# Sequential replacements in a nanobody against a DUF4920 domain-containing protein

The target is a DUF4920 domain-containing protein from Bacteria.

Target sequence: MIKKSKWSNGLFNKVMVVLLILLTSTSCSSEGEKFGAPIDAKKGSAVTLNQIFINPAGYEGKNVIVESQAGQVCQTSGCWVMLTDGMNQLFVQFYSFTVRPPKGSTLRVQGVLKLQNKVPFLAGEGLEILR

Starting nanobody, the first parent, numbered sequentially along the chain: QVQLVESGGGSVQAGGSLRLSCAASGVTISDYNMGWFRQAPGKQREFVAAIFTGDGDTYYADSVKGRFTITRDNAKNTMYLQMDSLKPEDTAVYYCNALYFLPRAGPFDYWGQGTQVTVSS

Backbone model:
């Protein structure tokens, strides 16, 4: 009786692990999708959302590269996303492409930092979906 | 209550010109990221041109660069799209857009009803 339950449980666990591995290996992903202008580190500086929000005026007119997570996404046209790090939210408006990244995906976005009534937003030039 | 009203659409032969207007009320257009979008039948709405709040920087889709010019007249609270050297692929409904965001309330994304532009061969 004990040998049958151990043997059956062992086989079931191996099948479950194999199925999980196969599902993850066959999943469709938008990982690596690129939109707009290629990210160009010669054109802009990598910065965090926290750095921008500590001193938004210091980044006005500067080209920046931000790696952060997708929050709210435009449903109508795909012309904007909110980037978030859990503490800060940066509005990103696109003007040369549309994109609807999955909420929670990790994005790398390059663009020019602008202000709307002292609140920063990014005029997005290009976007990569990293994961 | 925000209202965006497009006008100036119509039919024109290839190579011709049209000027679209977007008259706004309930907003001051210089405080908004203003834009033109278009949608052809069976296609997604696509970006055409924008004029941003503050510095008034302008941006254009590659397919219209050198042919289209976006401007705004703050005194008339009206945005324009001058469309020159029109092509059949410019045929679409053209929409005026005003975009403003507040950190706690979220983005406000206002659209006009659209104006038809038809360019014949």
């Amino acid at each position: 009786m004990i040998k049958k339950s151990k043997w059956s449980n062992g086989l079931f666990n191996k099948v479950m692990v194999v199925l999980l591995i196969l599902l993850t290996s066959t999943s469709c992903s938008s990982e690596g999708e690129k939109f707009g202008a290629p990210i160009d580190a010669k054109k802009g500086s990598a910065v965090t959302l926290n750095q921008i929000f500590i001193n938004p005026a210091g980044y006005e007119g500067k080209n920046v590269i931000v790696e952060s997570q997708a929050g709210q996404v435009c449903q109508t046209s795909g012309c904007w996303v909110m980037l978030t790090d859990g503490m800060n939210q940066l509005f990103v408006q696109f003007y040369s492409f549309t994109v609807r990244p999955p909420k929670g995906s990790t994005l790398r976005v390059q663009g020019v930092l602008k202000l709307q009534n002292k609140v920063p937003f990014l005029a997005g030039e290009g976007l990569e979906i990293l994961r | 209550q925000v209202q965006l009203v497009e006008s100036g659409g119509g039919s024109v032969q290839a190579g011709g010109s049209l000027r679209l207007s977007c008259a706004a009320s309930g907003v001051t257009i210089s405080d908004y990221n203003m834009g033109w979008f278009r949608q052809a039948p069976g296609k997604q709405r696509e970006f055409v041109a924008a004029i941003f709040t503050g510095d008034g920087d302008t941006y254009y889709a590659d397919s219209v660069k050198g042919r289209f010019t976006i401007t705004r007249d703050n005194a008339k609270n009206t945005m324009y799209l001058q469309m020159d050297s029109l092509k059949p692929e410019d045929t679409a409904v053209y929409y005026c857009n005003a975009l403003y965001f507040l950190p706690r309330a979220g983005p406000f994304d206002y659209w006009g009803q659209g104006t038809q532009v038809t360019v014949s061969s």

Every structure and every outcome below is computed by a prediction model; none has been measured in an experiment.

## 1. N33→D + L99→K + R104→G

This mutant replaces N33 in CDR1 together with L99 and R104 in CDR3, and is computed to be strongly unfavorable. The parent is unchanged. In the parent, N33 hydrogen-bonds to target Q93 and packs against Q93 and F121, L99 lies against target W80, F91 and Q93, and R104 has no lasting contact. The mutant's placement is too uncertain to read new contacts. A plausible reason is that K99 puts a charge against the aromatic W80 and F91, though the three replacements are not separated.

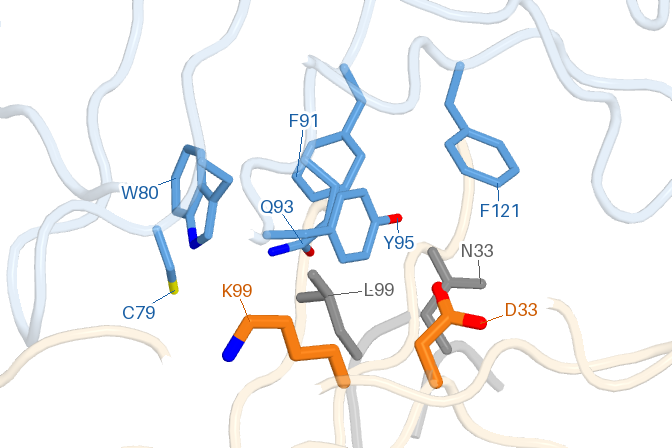
N33→D and L99→K near target residues W80, F91, Q93 and F121, with the old side chains gray, the new ones orange and the target's residues blue. Here and below, any dashes link polar atoms that lie close in one sampled model; the text counts only contacts that most of the models share.

## 2. P107→I

Replacing P107, late in CDR3, with isoleucine is computed to be neutral, and the parent stays as it is. P107 packs against target W80 and F91. I107 keeps both and also reaches M82, another hydrophobic strand residue. The chemistry is compatible, since an aliphatic side chain suits such neighbors, but the added contact brings no predicted gain by itself.

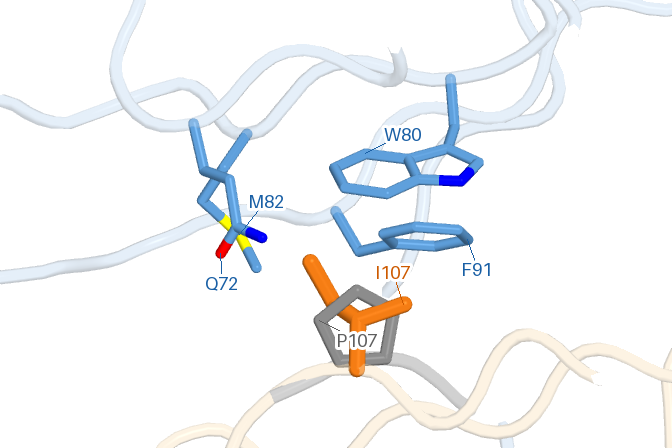
P107→I beside target residues Q72, W80, M82 and F91.

## 3. N33→M + Y100→D

This pair, one replacement in CDR1 and one in CDR3, is computed to be unfavorable, so the parent is retained. N33 loses its hydrogen bond to target Q93 and its packing on F121; M33 packs on F91 and Q93 instead. Y100 packs on target Q116, whereas D100 has no stable partner. Nearby, F101 also gives up its backbone hydrogen bond to Q116. Methionine cannot replace the polar partner that asparagine offers Q93, which may contribute, but the pair does not show which change matters more.

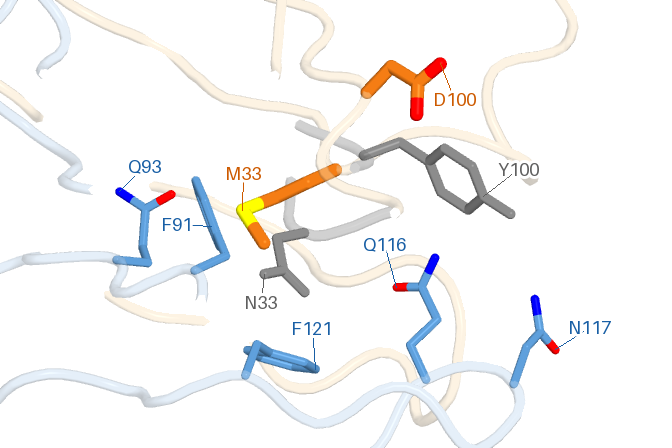
N33→M and Y100→D with target residues F91, Q93, Q116, N117 and F121.

## 4. F52→Y + D55→Y + F101→N

With two replacements in CDR2 and one in CDR3, this mutant is computed to be strongly unfavorable, and none is carried forward. In the parent, F52 packs on target Q93, K114, F121 and A123, D55 forms a salt bridge with K114, and F101 packs on F91, Q116, V119 and F121 while its backbone hydrogen-bonds to Q116. The model does not settle on a reliable pose for the mutant. Losing the negative charge opposite K114 and the aromatic ring at 101 could both hurt; their shares are unknown.

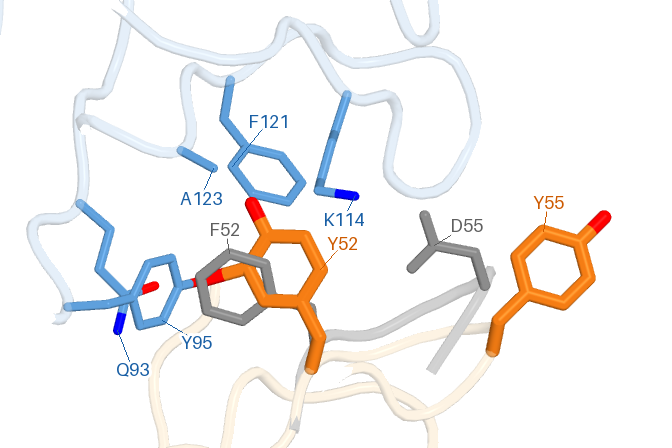
F52→Y and D55→Y around target residues Q93, Y95, K114, F121 and A123.

## 5. F52→Y + T53→V

These neighboring CDR2 replacements are together computed to be unfavorable, leaving the parent in place. Y52 keeps target K114, F121 and A123 and exchanges Q93 for Y95. V53 preserves the packing of T53 on Q116 and F121. Most contacts therefore survive, and they do not clearly explain the result. One possibility is that valine, lacking threonine's hydroxyl, suits the neighborhood of polar Q116 less well.

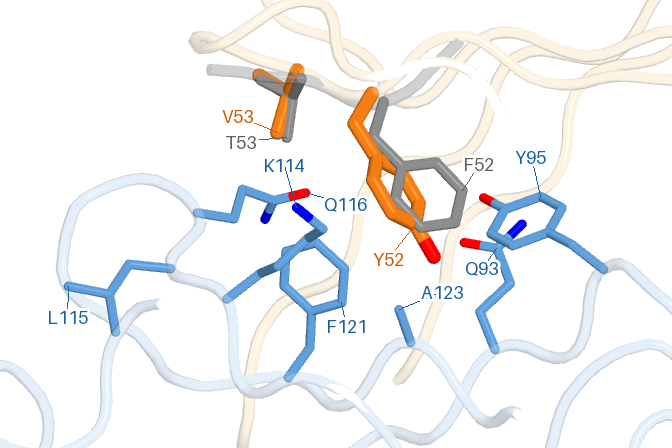
F52→Y and T53→V with target residues Q93, Y95, K114, Q116, F121 and A123.

## 6. D31→K + D57→W

This mutant, changed in CDR1 and CDR2, is computed to be unfavorable, and the parent continues unaltered. D31 only grazes target Q116, and K31 has no durable contact. D57 forms a salt bridge with target K114, while W57 can merely pack on that lysine. F52 gains packing on Y95, evidently without compensating. The likeliest reason is the lost negative charge facing K114, although the change at 31 is not ruled out.

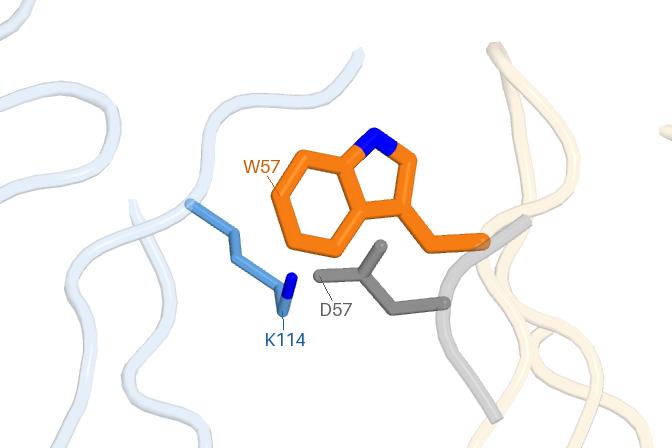
D57→W next to target residue K114.

## 7. N33→L + Y59→M + Y100→N

Combining replacements in CDR1, CDR2 and CDR3, this mutant is computed to be unfavorable; the parent does not change. The parent's N33 hydrogen-bonds to target Q93 and packs on Q93 and F121, Y59 packs on Y95 and K114, and Y100 packs on Q116. No trustworthy contacts can be assigned to the new side chains. Leucine at 33 cannot hydrogen-bond to Q93 through its side chain, which may be part of the cause, but nothing here isolates the effect of M59 or N100.

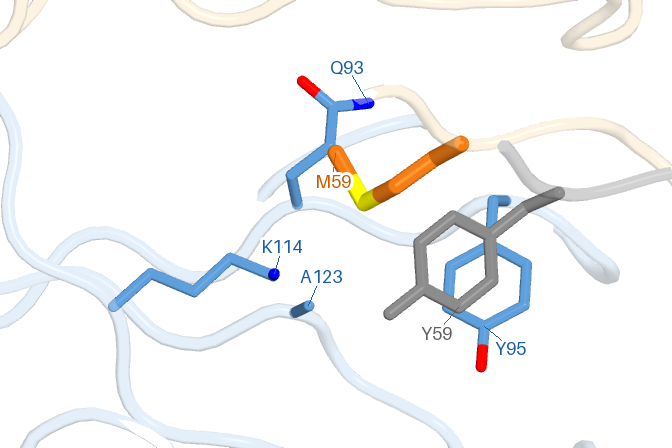
Y59→M with target residues Q93, Y95, K114 and A123.

## 8. F52→Y + Y59→M + P107→I

This mutant joins two CDR2 replacements to one in CDR3 and is computed to be favorable. It becomes the parent, carrying all three. Y52 keeps the target contacts of F52 (Q93, K114, F121 and A123) and adds Y95. M59 still packs on Y95 but leaves K114, and I107 extends from W80 and F91 to M82. F37 and A50 now also pack on Y95, and D55 packs on K114. The fuller contact around Y95 may explain the gain. I107 is neutral alone in the starting design, so the benefit probably involves Y52, M59 or their combination.

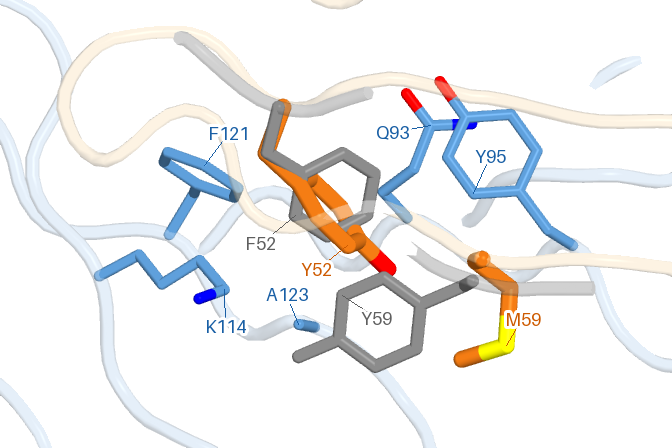
F52→Y and Y59→M with target residues Q93, Y95, K114, F121 and A123.

## 9. F101→Y

This single CDR3 replacement is computed to be unfavorable, and the parent keeps F101. Phenylalanine packs on target F91, Q116, V119 and F121, and its backbone hydrogen-bonds to Q116. Y101 packs on M82 and F91 only, and the backbone bond disappears. D31 gains a backbone hydrogen bond to Q116, but Y52 loses Q93 and D55 loses its packing on K114. The added hydroxyl probably fits poorly among the hydrophobic residues that hold the phenylalanine.

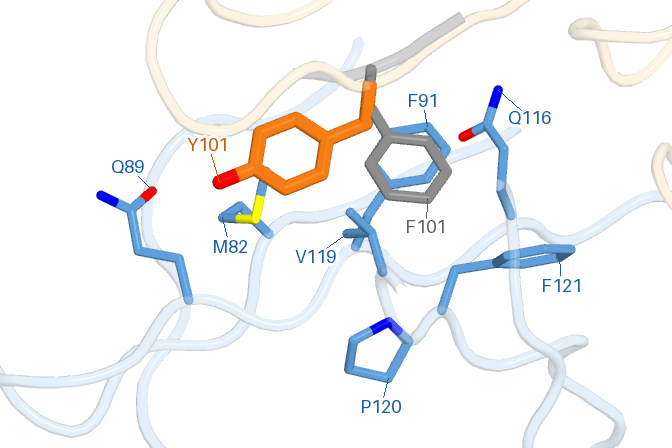
F101→Y among target residues M82, Q89, F91, Q116, V119, P120 and F121.

## 10. D31→H + A50→S

Replacing D31 in CDR1 and A50 in CDR2 is computed to be unfavorable, so neither change is kept. D31 lightly touches target Q116 and N117; H31 touches only N117. A50 packs on Y95, while S50 has just a glancing contact there. The whole pose shifts: N33 loses its hydrogen bond to Q93 and its packing on F121, F37 leaves Y95, and Y52 gains Q116. The more polar serine may suit the face of Y95 less well than alanine, but the two replacements are not resolved.

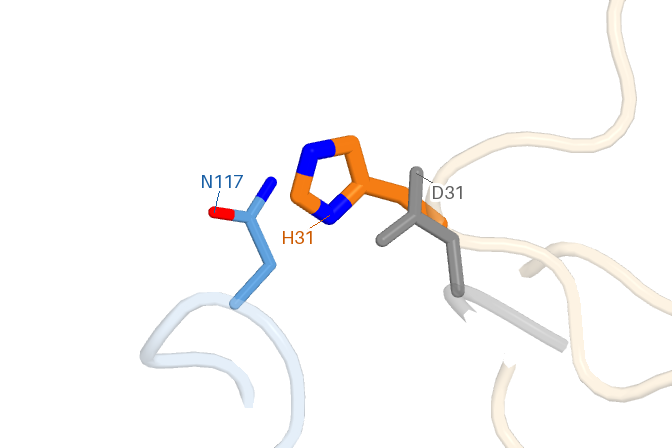
D31→H near target residue N117.

## 11. A50→M + M59→L

This CDR2 pair is computed to be strongly unfavorable, and the parent stands. Both new side chains still pack on target Y95, as the old ones do, so the direct contacts do not explain the size of the drop. The losses appear elsewhere: F37 leaves S77, Y52 leaves Q93, and D55 no longer packs on K114. The extra bulk of methionine at 50 may disturb these neighbors, though leucine at 59 could share the blame.

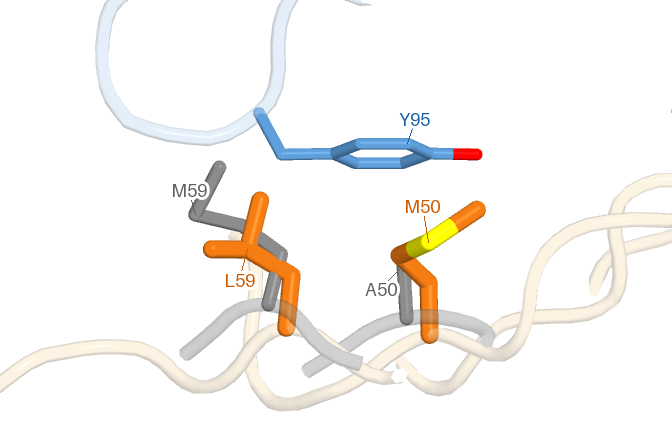
A50→M and M59→L beside target residue Y95.

## 12. Y52→L + L99→H + F101→L

With one replacement in CDR2 and two in CDR3, this mutant is computed to be strongly unfavorable; the parent is kept. Y52 packs on target Q93, Y95, K114, F121 and A123, L99 on W80 and F91, and F101 on F91, Q116, V119 and F121, with its backbone bonded to Q116. The replacements have no dependable predicted placement. Two aromatic side chains disappear and a hydrophobic one becomes polar, a plausible joint cause that cannot be divided among them.

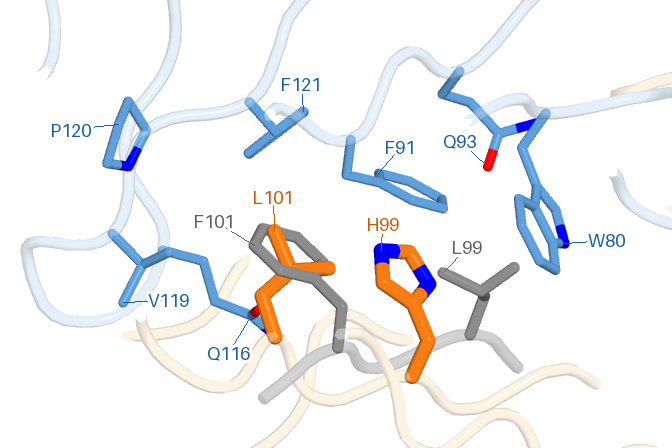
L99→H and F101→L with target residues W80, F91, Q93, Q116, V119, P120 and F121.

## 13. D31→S + I107→R + D109→Q

This mutant, altered once in CDR1 and twice in CDR3, is computed to be strongly unfavorable, and the parent remains. D31 makes only light contact with target Q116 and N117. I107 packs on W80, M82 and F91, and D109 hydrogen-bonds to W80. The new pose is too uncertain to compare. Arginine's charge is a poor match for the hydrophobic residues around position 107, which is a likely but unisolated reason.

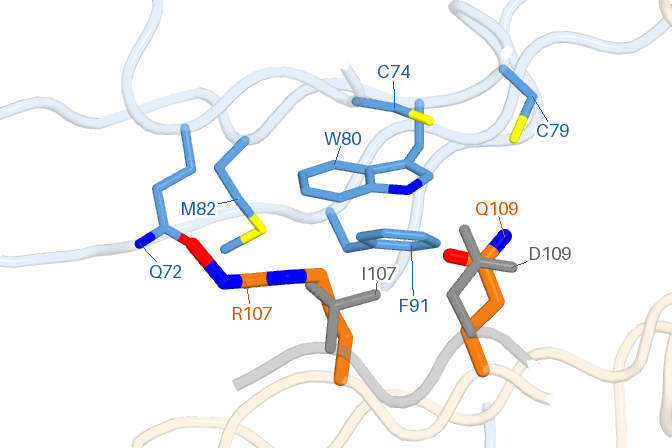
I107→R and D109→Q with target residues Q72, W80, M82 and F91.

## 14. A50→P

Placing proline at this CDR2 position is computed to be unfavorable, and A50 stays in the parent. P50 still packs on target Y95, so the direct contact survives. Around it, N33 loses its hydrogen bond to Q93, F37 loses Y95 and Y52 loses Q93. Q44 gains a hydrogen bond to target R100, and F47 gains packing on Q93. Proline is bulkier and more rigid than alanine, which may disturb the neighboring contacts.

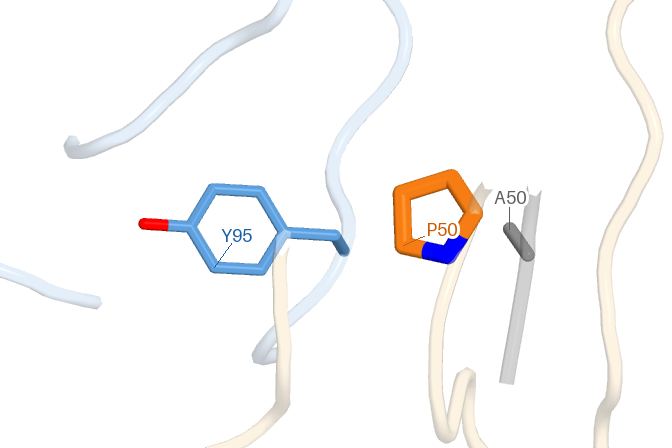
A50→P beside target residue Y95.

## 15. Y52→F + Y100→T + F101→Y

This mutant, spanning CDR2 and CDR3, is computed to be strongly unfavorable, and the parent is unchanged. F52 keeps target Y95, K114 and F121 but loses Q93 and A123. Y100 packs on Q116 and hydrogen-bonds to N117, whereas T100 hydrogen-bonds to Q116 alone. Y101 again packs on M82 and F91 in place of the parent's F91, Q116, V119 and F121, and the pose shifts. The hydroxyl at 101 is a likely contributor, since that replacement is unfavorable alone; the remaining loss is not assigned.

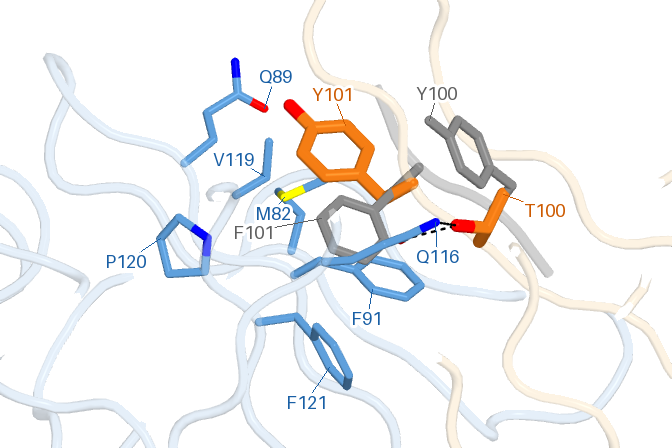
Y100→T and F101→Y with target residues M82, Q89, F91, Q116, V119, P120 and F121.

## 16. L99→I

This single CDR3 replacement is computed to be favorable, and I99 joins the parent. L99 packs on target W80 and F91; I99 packs on F91 only. The contacts therefore do not explain the gain, as one is lost. What can be said is that isoleucine keeps the side chain hydrophobic and much the same size, so it remains compatible with this aromatic part of the target.

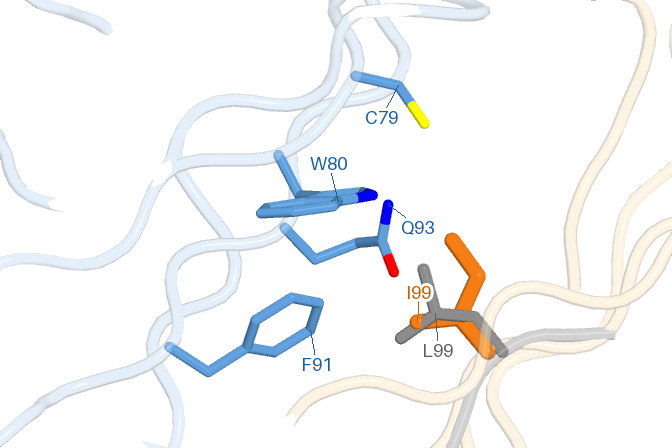
L99→I near target residues C79, W80, F91 and Q93.

## 17. Y52→W + I107→G

Pairing a CDR2 replacement with one in CDR3, this mutant is computed to be favorable and becomes the parent with both changes. W52 packs on the same target residues as Y52: Q93, Y95, K114, F121 and A123. G107 barely reaches W80 and F91, and D109 loses its hydrogen bond to W80. In exchange, N33 packs on Q93 and forms a backbone hydrogen bond to Y95, while I99 moves from F91 to Q93. Tryptophan's larger aromatic surface may outweigh the losses near W80, but the pair is untested separately.

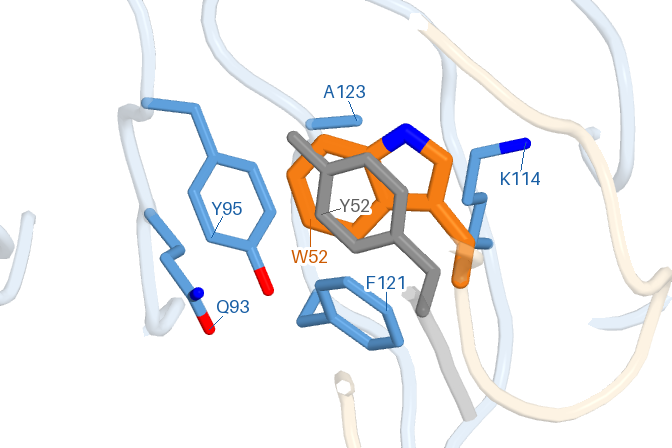
Y52→W with target residues Q93, Y95, K114, F121 and A123.

## 18. M59→Y + I99→K + L102→R

This mutant, with one CDR2 and two CDR3 replacements, is computed to be strongly unfavorable, and the parent is retained. M59 packs on target Y95, I99 packs on Q93, and L102 has no consistent contact. The model gives no reliable positions for the new side chains. Lysine at 99 again introduces charge where only aliphatic residues fare well, a plausible cause, though Y59 and R102 may also contribute.

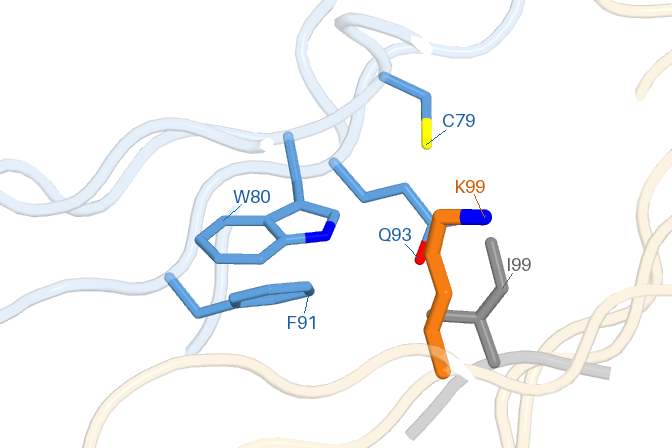
I99→K with target residues C79, W80, F91 and Q93.

## Final design

The overall best is the parent from mutant 17. It differs from the starting nanobody by F52→W, Y59→M, L99→I and P107→G, and is computed to be strongly favorable relative to it.

Final nanobody: QVQLVESGGGSVQAGGSLRLSCAASGVTISDYNMGWFRQAPGKQREFVAAIWTGDGDTMYADSVKGRFTITRDNAKNTMYLQMDSLKPEDTAVYYCNAIYFLPRAGGFDYWGQGTQVTVSS

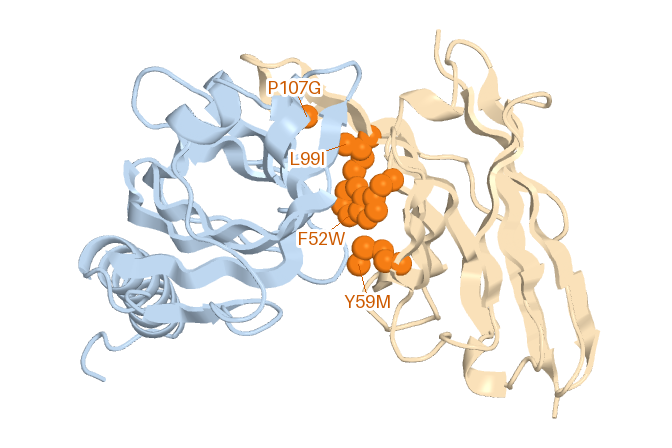
The whole final complex, with the target pale blue, the binder pale orange and the side chains that differ from the start shown as orange spheres.

## What this target wants from a binder

The predictions favor a broad aromatic side chain at binder position 52, set against target Q93, Y95, K114, F121 and A123. Tryptophan is in the best design, although it arrives together with G107. Position 101 favors phenylalanine, whose ring packs on F91, Q116, V119 and F121; tyrosine is unfavorable even alone.

Position 99 favors a medium aliphatic residue, with isoleucine computed to be better than leucine. Lysine appears only in strongly unfavorable mutants, so charge there is best avoided. Position 33 favors asparagine, which hydrogen-bonds to Q93; aspartate, methionine and leucine all occur in unfavorable combinations. Position 50 favors small alanine beside Y95, and methionine at 59 belongs to the best design, though its own effect is never isolated.

Acidic residues at 55 and 57 suit the positive charge of K114, and the mutants that remove either one are unfavorable, always alongside other changes. Position 107 is more permissive: proline and isoleucine are equivalent in the starting design, and glycine is accepted with W52, but arginine appears only in a strongly unfavorable mutant. Overall, the predictions favor aromatic and aliphatic packing on the target's strands, negative charge near K114, and no added charge beside W80 and F91.